# Designing an antibody Fv against a Thermococcus elongation factor Tu-type domain

The target is an elongation factor Tu-type domain-containing protein from Thermococcus.

Target sequence: MGLFDVFKKREKEVQIFSRKSVGKFKVEKTFKIFGKEVLVGEVIEGVIYPGYKIKGERAALIREIQRDRQEVDFALEYDKVALVLDGKLNPKVGEILEVYQS

Starting Fv, numbered sequentially along each chain: VH: EVQLVESGGGLVQPGGSLRLSCAASGFTFSRFGMNWVRQAPGKGLEWVGEISTTSSGGTTHYAESVKGRFTISRDDSKNSLYLQMNSLKTEDTAVYYCARDPLDDGPSRNVENFLDPWGQGTTVTVSS VL: DIVMTQTPLSLSVTPGQPASISCKSSQSLGDDNIASNLNWVLQKPGQSPQRLIYEVSNRLSGVPDRFSGSGSGTDFTLKISRVEAEDVGVYYCMQLVESVTFGQGTKLEIK

In silico complex, binder last:
């Protein structure tokens, strides 16, 4: 039943344990680079840290946050940032996504 | 100023081995994945392979033409990238360039960027 | 792997005349929601490759405005409105969406 150990690719299903969102992110642009999905947009609510999770139809881990093309430790409400994801969301332009601490 | 300097090229017989180096300066080397690209005489550019940052696992990927024969490694304490080439073939004759990965966990200013400026290259000639 | 196909493979252009280079990818590089990570690189004679255009149409600093890029999906174009002698070299399209692949190159010559 674990026949195709290529099931390891499905191990990137990120789970959200928290029931309460800690932030919201509005997507302005998405691109892919070197196999990673990057969301460019604005924090419209809350504070976002690397290691938090972001949810569309699926969830992804926020691996890194960049502001003004520099890595930052967090993003504040109204910051325009890029979120480098571990996982794939493929959101629509203009979509507002919920962010979770865990 | 970002600088990449390749070295270690030379003349080698088919079946031989050679180790190329790429010395980096002007940026935080450990925060970037790195690539090798080559160009055979009179031909176009060909990607050879990549290595991720150590924090991302130091994983490597290779073009099919070199898989199993070439090994990419890095030494972050020396700001250096390496290409170990074994079982060399005449079709491996090329100028070899290193280039910085445009997206990585580091302080990249533009996640939408290219492979960065390339070094001057080092020439490998595989001939009997 | 995403295959990149350039046409033409060689151009000979009178100075001051326009040039156009086509690049086609075997898979879409983007869509309405995903910006296309398609790039152009120039290798001048005797030099290392240098960056020209990223994300289809954005010129790098120092690249003259006579260079422009356009396209979407699988079809992309680099145009030079008025070719100058310093523009000679080989032009490559390059995708960074999944690993790295280059087009075959287009050699631009002056005549």
């Amino acid at each position: 039943m674990g026949l195709f150990d290529v099931f390891k690719k499905r191990e990137k299903e990120v789970q959200i344990f928290s029931r309460k969102s800690v932030g919201k992110f509005k997507v302005e642009k998405t691109f892919k680079i070197f196999g990673k999905e990057v969301l460019v947009g604005e924090v419209i609510e809350g504070v976002i840290y690397p290691g938090y999770k972001i949810k569309g139809e699926r969830a992804a881990l926020i691996r890194e946050i960049q502001r003004d093309r520099q890595e930052v430790d967090f993003a504040l409400e109204y910051d325009k940032v890029a979120l480098v994801l571990d996982g794939k969301l493929n959101p629509k332009v203009g979509e507002i996504l919920e962010v979770y601490q865990s | 100023e970002v600088q990449l300097v390749e070295s270690g090229g030379g003349l080698v017989q088919p079946g031989g081995s050679l180790r190329l180096s790429c010395a980096a300066s002007g940026f935080t080397f450990s925060r970037f994945g790195m690539n090798w690209v080559r160009q055979a005489p009179g031909k176009g550019l060909e990607w050879v392979g990549e290595i991720s940052t150590t924090s991302s696992g130091g994983t490597t990927h290779y073009a099919e033409s070199v898989k199993g024969r070439f090994t990419i490694s890095r030494d972050d304490s020396k700001n250096s990238l390496y290409l170990q080439m074994n079982s060399l073939k005449t079709e491996d004759t090329a100028v070899y360039y290193c280039a910085r990965d445009p997206l990585d966990d580091g302080p990249s200013r533009n996640v939408e960027n290219f492979l960065d400026p390339w070094g001057q290259g080092t020439t490998v000639t595989v001939s009997s | 792997d995403i295959v990149m196909t350039q046409t033409p493979l060689s151009l000979s252009v009178t100075p001051g005349q326009p040039a156009s280079i086509s690049c086609k990818s075997s898979q879409s590089l983007g869509d309405d929601n995903i910006a296309s990570n398609l790039n152009w690189v120039l290798q001048k004679p005797g030099q290392s490759p240098q960056r020209l255009i990223y994300e289809v149409s954005n010129r790098l600093s120092g690249v003259p405005d006579r260079f422009s890029g356009s396209g979407s999906g699988t079809d992309f174009t680099l145009k030079i409105s008025r070719v100058e002698a310093e523009d000679v070299g080989v032009y490559y399209c390059m995708q960074l969406v999944e690993s790295v692949t280059f087009g075959q190159g287009t050699k631009l010559e002056i005549k």

All structures and binding outcomes here are computed predictions, not measurements.

## CDR-H3 and CDR-L1

Trial 1 makes the CDR-H3 swap heavy Leu103→Tyr, and predicted binding is essentially unchanged. Leucine rests against target Ile33, whereas tyrosine lies along target Arg69 and Gln70, apparently trading one useful surface for another. The starting design remains the incumbent.

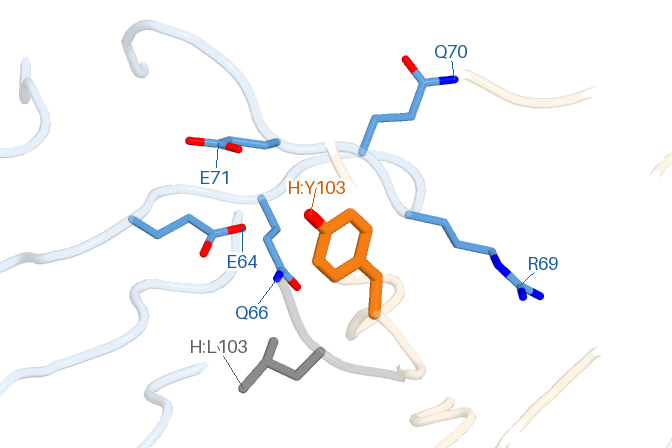
Heavy Leu103→Tyr, with the old binder laid onto the new pose, shows the old side chain in gray, the new in orange, and target Glu64, Gln66, Arg69, Gln70 and Glu71 in blue. The close-ups each come from a single predicted structure, whose polar contacts are dashed; the discussion ignores those that don't recur across predictions.

Trial 2, heavy Asp104→Asn + light Ile34→Thr, is predicted to bind better and becomes the incumbent. In CDR-H3, the aspartate only grazes target Glu64 and Gln66, while the neutral asparagine hydrogen-bonds to Gln66 and meets target Phe31. In CDR-L1, threonine keeps isoleucine's contact with Phe31, gives up target Lys32 and hydrogen-bonds to target Thr30. The pose also shifts, and neither swap can be credited alone.

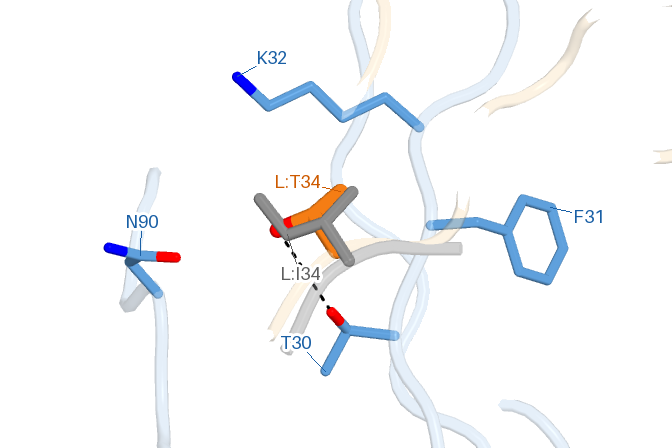
Light Ile34→Thr is shown with target Thr30, Phe31, Lys32 and Asn90.

In trial 3, heavy Phe114→Asp, predicted binding is greatly improved. The CDR-H3 phenylalanine has no steady partner, but aspartate forms a salt bridge with Arg69 in a target loop. Next door, heavy Asn113 gains a hydrogen bond to the target Asp68 backbone. Charge pairing probably drives the gain, and the swap is kept.

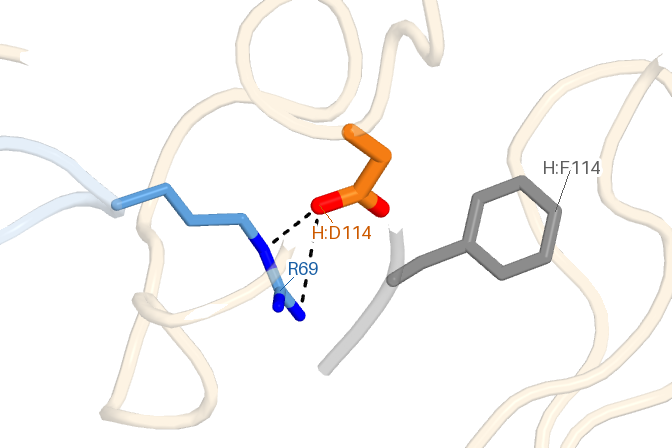
Heavy Phe114→Asp is shown with target Arg69, the old binder laid onto the new pose.

## Around target Phe34 and Asp68

Trial 4, heavy Glu50→Ser in CDR-H2, is computed to be strongly unfavorable. Glutamate lies against target Phe34, while serine makes no steady contact, probably because it is too short to reach the ring. Several hydrogen bonds elsewhere also disappear, and glutamate stays.

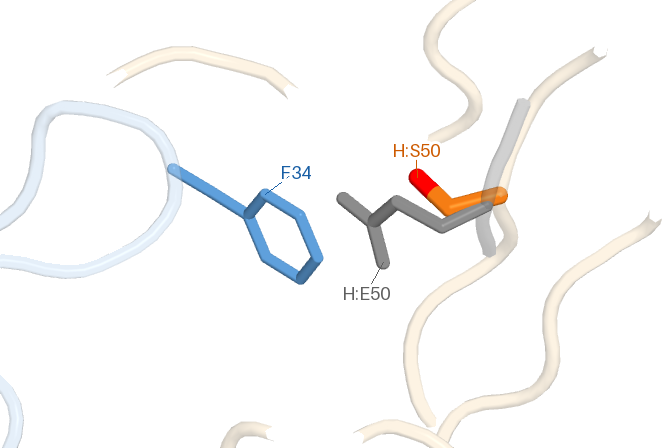
Heavy Glu50→Ser is shown beside target Phe34.

Trial 5 brings heavy Arg109→Ser to CDR-H3, and the design is predicted to bind far worse. Although close to the positive target Arg67, the arginine holds target Asp68 through a salt bridge and a backbone hydrogen bond. Serine keeps neither, which suggests that the attraction outweighs the repulsion. The incumbent stands.

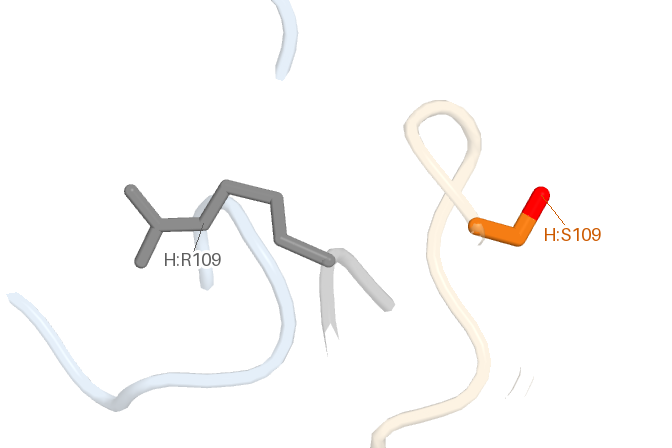
Heavy Arg109→Ser is shown with the old binder laid onto the new pose and no target residue near enough to draw.

For trial 6, light Glu98→Arg in CDR-L3, the predicted effect is strongly negative. A main-chain hydrogen bond with target Phe34 gives way to a glancing contact with target Gly35. Arginine has the same backbone groups, so its charge or bulk presumably changes how the loop sits. The swap is dropped.

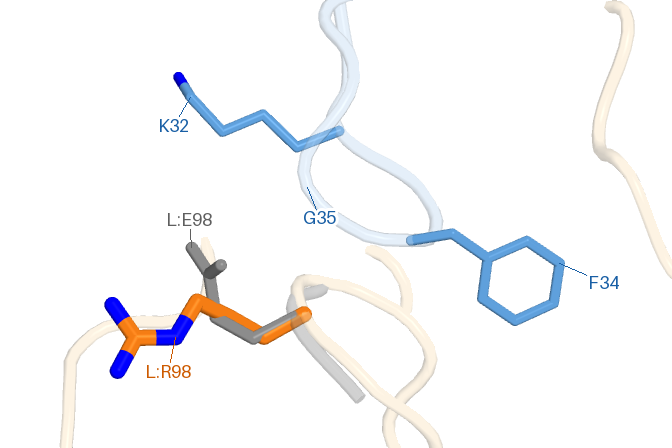
Light Glu98→Arg is shown with target Lys32, Phe34 and Gly35.

Trial 7, light Leu96→Phe in the same loop, is predicted to bind worse. It preserves the main-chain bond to target Phe34 and adds packing against target Ile33 and Phe34. However, light Asn37 and Glu98 lose their hydrogen bonds to the target backbone, so the ring may crowd its neighbors. Leucine stays.

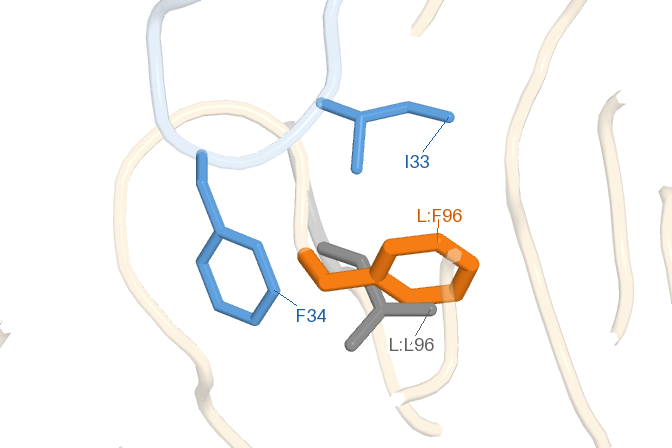
Light Leu96→Phe is shown with target Ile33 and Phe34.

## Heavy-chain loops along target Glu64 to Asp73

With trial 8, heavy Thr53→Lys in CDR-H2, predicted binding is sharply reduced. Threonine hydrogen-bonds to target Glu71; lysine still touches it but exchanges that bond for a salt bridge with target Glu64. Heavy Arg31 and Phe32 also lose contacts along the target loop, a cost the new bridge apparently cannot repay. Threonine is retained.

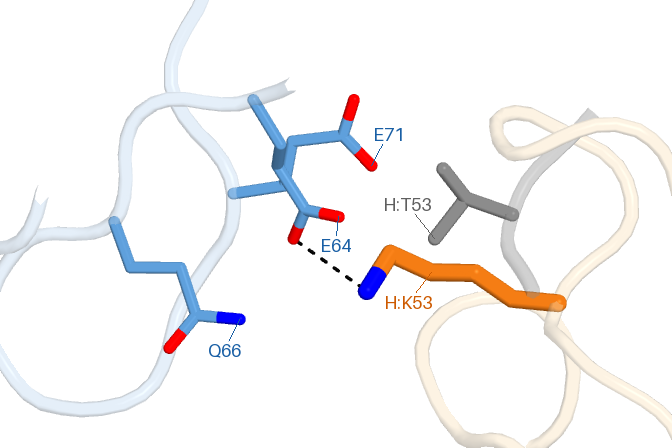
Heavy Thr53→Lys is shown with target Glu64, Gln66 and Glu71.

Trial 9, heavy Asn104→Gln + heavy Pro107→Glu in CDR-H3, is computed to be unfavorable. Glutamine keeps the backbone bond to target Gln66 and adds contacts with target Phe31, Arg69 and Ala82, while position 107 stays marginal with either residue. Hydrogen bonds elsewhere to target Asp68 and Arg69 are lost. Either swap could be responsible, and both are discarded.

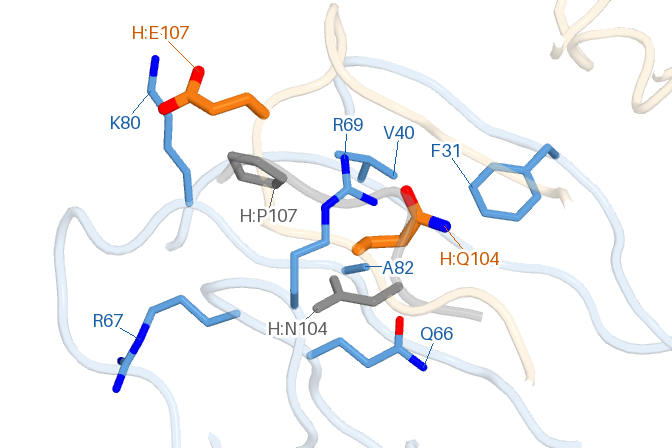
Heavy Asn104→Gln + heavy Pro107→Glu is shown with target Phe31, Val40, Gln66, Arg69, Lys80 and Ala82.

Trial 10 makes the swap heavy Asp114→Asn, and the predicted effect is strongly negative. The amide is almost the same shape as the carboxylate, yet the salt bridge with target Arg69 vanishes and the residue finds no other steady partner. This supports charge as the source of the gain in trial 3. Aspartate stays.

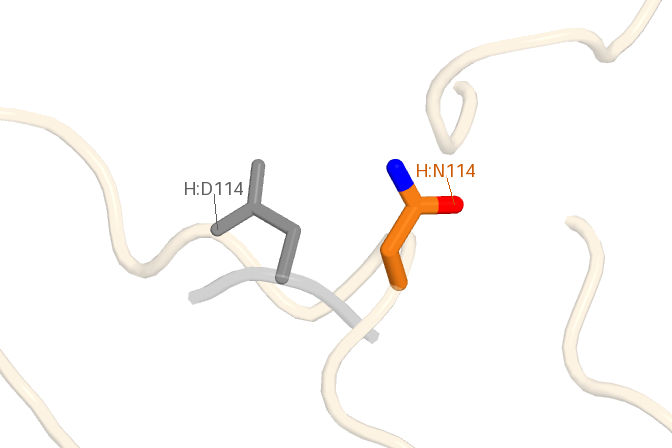
Heavy Asp114→Asn is shown with the old binder laid onto the new pose and no target residue within drawing range.

Trial 11, heavy Pro102→Phe in CDR-H3, is predicted to bind better and becomes the incumbent. Its own contacts do not explain why: proline brushes target Ile33 and Phe34, and phenylalanine brushes only Ile33. Replacing the rigid proline may let the loop resettle, since heavy Asp101 leaves Phe34 to hydrogen-bond with target Gln66, despite nearing the like-charged target Glu64. Heavy Trp47, in the framework, now meets Phe34.

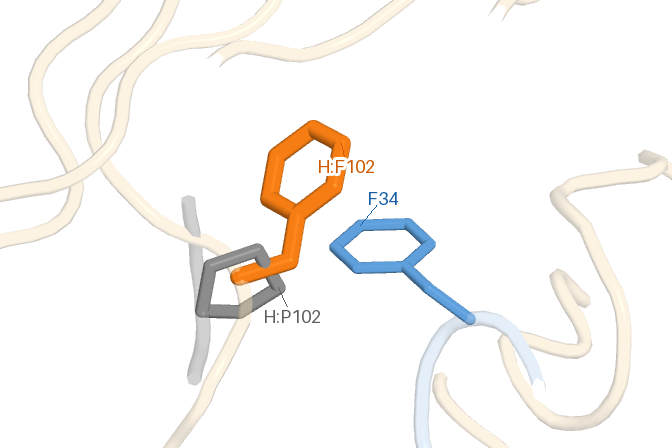
Heavy Pro102→Phe is shown with target Phe34.

## CDR-L1 and the heavy-chain loops

In trial 12, heavy Asn35→Ile + light Ala35→Ser, predicted binding is reduced. Direct contacts offer no explanation: the CDR-H1 residue still skims target Phe34, and the CDR-L1 residue still touches target Lys29 and pairs with the target Thr30 backbone. The contacts that heavy Trp47 and Asp101 gain in trial 11 are undone, which may matter more. Neither swap is kept.

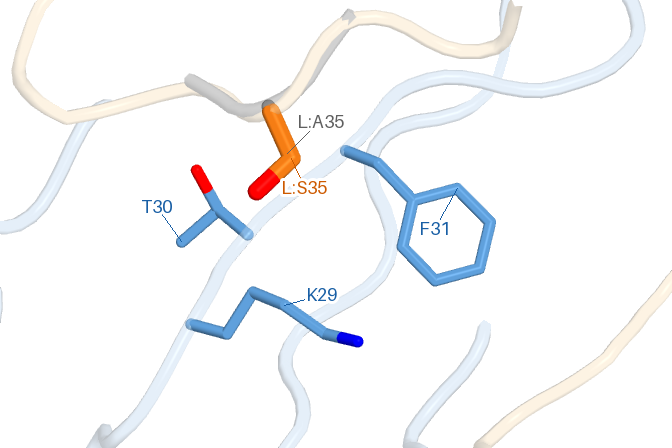
Light Ala35→Ser is shown with target Lys29, Thr30 and Phe31.

Trial 13, heavy Asn104→Ile, is computed to be unfavorable. In this incumbent the asparagine lies against target Arg69, and isoleucine does too, so the contacts leave the result unexplained. A branched hydrophobic side chain may suit this polar stretch of CDR-H3 poorly. Asparagine remains.

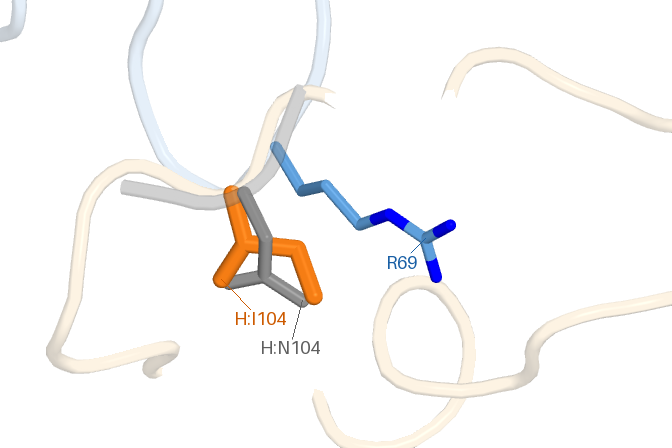
Heavy Asn104→Ile is shown beside target Arg69.

Trial 14 combines heavy Gly106→Asp + light Asn33→Ile and is predicted to bind far worse. In CDR-L1, asparagine hydrogen-bonds to the backbone of target Pro91 and Val93 and leans on target Lys92. Isoleucine, lacking the amide, keeps only the backbone bond to target Thr30. The CDR-H3 swap loses a faint contact with target Arg69 and may also restrict the loop. The effects cannot be separated, and the incumbent stands.

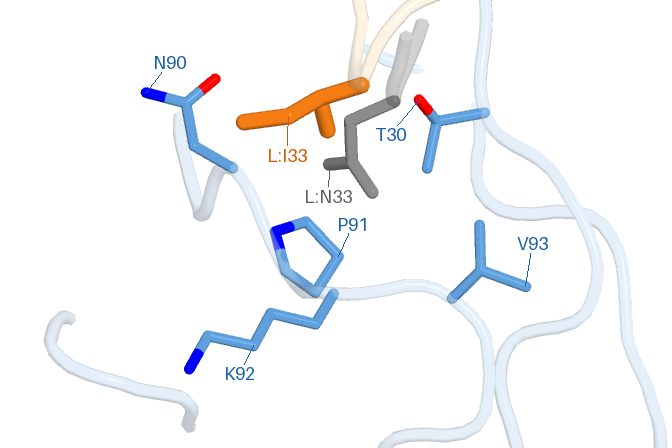
Light Asn33→Ile is shown with target Thr30, Asn90, Pro91, Lys92 and Val93.

For trial 15, heavy Ser56→Thr + light Glu55→Asp, predicted binding is greatly reduced. In the incumbent, the CDR-H2 serine sits against target Arg63 and hydrogen-bonds to target Glu64, while the CDR-L2 glutamate forms a salt bridge with target Lys29. The variant cannot be placed reliably on the target, so crowding by threonine or the shorter reach of aspartate are only guesses. Both swaps are dropped.

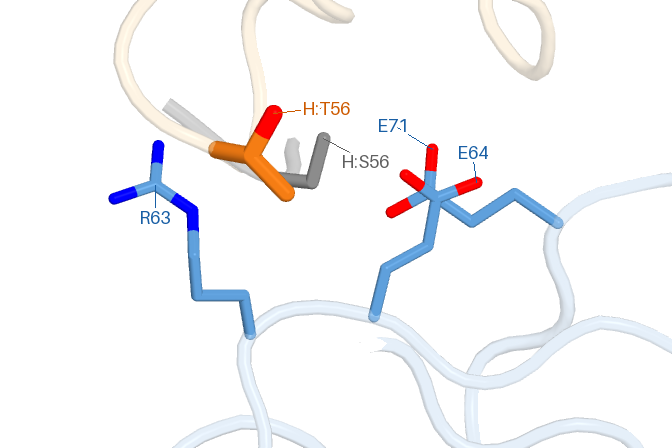
Heavy Ser56→Thr is shown with target Arg63, Glu64 and Glu71.

Trial 16, heavy Arg31→Tyr in CDR-H1, has a strongly negative predicted effect. Arginine forms salt bridges with target Glu71 and Asp73 and pairs with the Glu71 backbone. Tyrosine merely grazes target Gln70 and Glu71, suggesting that this acidic patch needs a positive partner. Arginine stays.

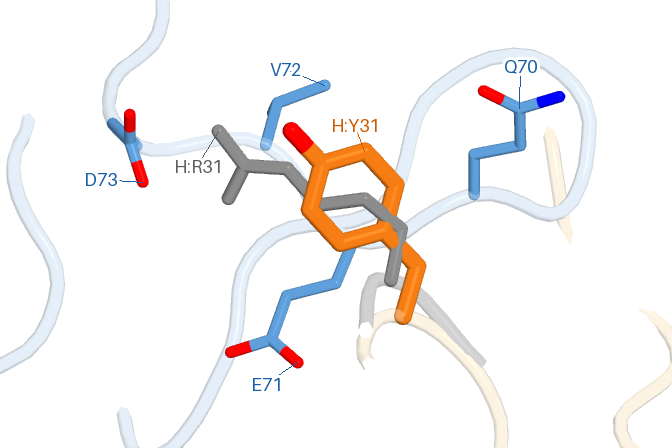
Heavy Arg31→Tyr is shown with target Gln70, Glu71, Val72 and Asp73.

In trial 17, light Ala35→Arg, predicted binding is about the same. Arginine brings a like charge near target Lys29 but, like alanine, rests against it and pairs with the target Thr30 backbone. The main chain probably does most of the work here, and the incumbent keeps alanine.

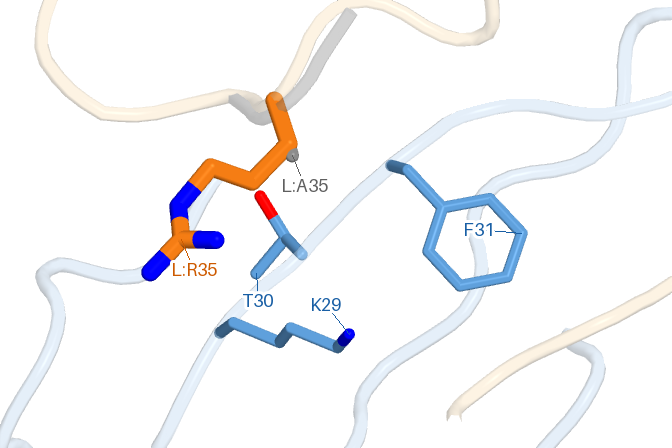
Light Ala35→Arg is shown with target Lys29, Thr30 and Phe31.

## The whole interface

The best design carries heavy Pro102→Phe + heavy Asp104→Asn + heavy Phe114→Asp + light Ile34→Thr. It is predicted to bind far better than the start, with a confidently modelled interface.

Final Fv: VH: EVQLVESGGGLVQPGGSLRLSCAASGFTFSRFGMNWVRQAPGKGLEWVGEISTTSSGGTTHYAESVKGRFTISRDDSKNSLYLQMNSLKTEDTAVYYCARDFLNDGPSRNVENDLDPWGQGTTVTVSS VL: DIVMTQTPLSLSVTPGQPASISCKSSQSLGDDNTASNLNWVLQKPGQSPQRLIYEVSNRLSGVPDRFSGSGSGTDFTLKISRVEAEDVGVYYCMQLVESVTFGQGTKLEIK

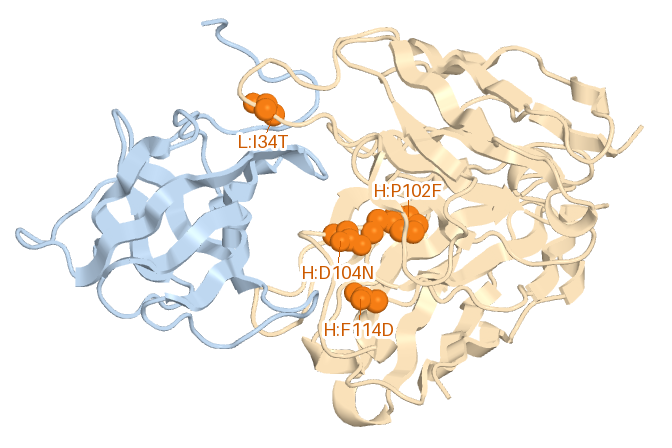
The final complex shows the target in pale blue, the binder in pale orange, and side chains that differ from the start as orange spheres.

Along target Glu64 to Asp73, the predictions favor matched charges: arginine at heavy 31 for target Glu71 and Asp73, arginine at heavy 109 for target Asp68, and aspartate at heavy 114 for target Arg69. The bridges from 109 and 114 appear in an earlier incumbent but not among the final contacts, so their final role is less certain. Small polar residues suit heavy 53 and 104, and phenylalanine at heavy 102 seems to help indirectly.

Along target Lys29 to Gly35, the predictions favor main-chain pairing by light Ala35, Leu96, Val97 and Glu98, with heavy Trp47, heavy Glu50 and light Val100 surrounding target Phe34. Paired swaps suggest, less firmly, keeping light Asn33, Thr34 and Glu55 and heavy Ser56. The changes to avoid are neutralizing the paired charges, shortening heavy Glu50, reversing the charge at light 98, and adding bulk at heavy 53 or light 96 that wins new contacts at the expense of existing hydrogen bonds.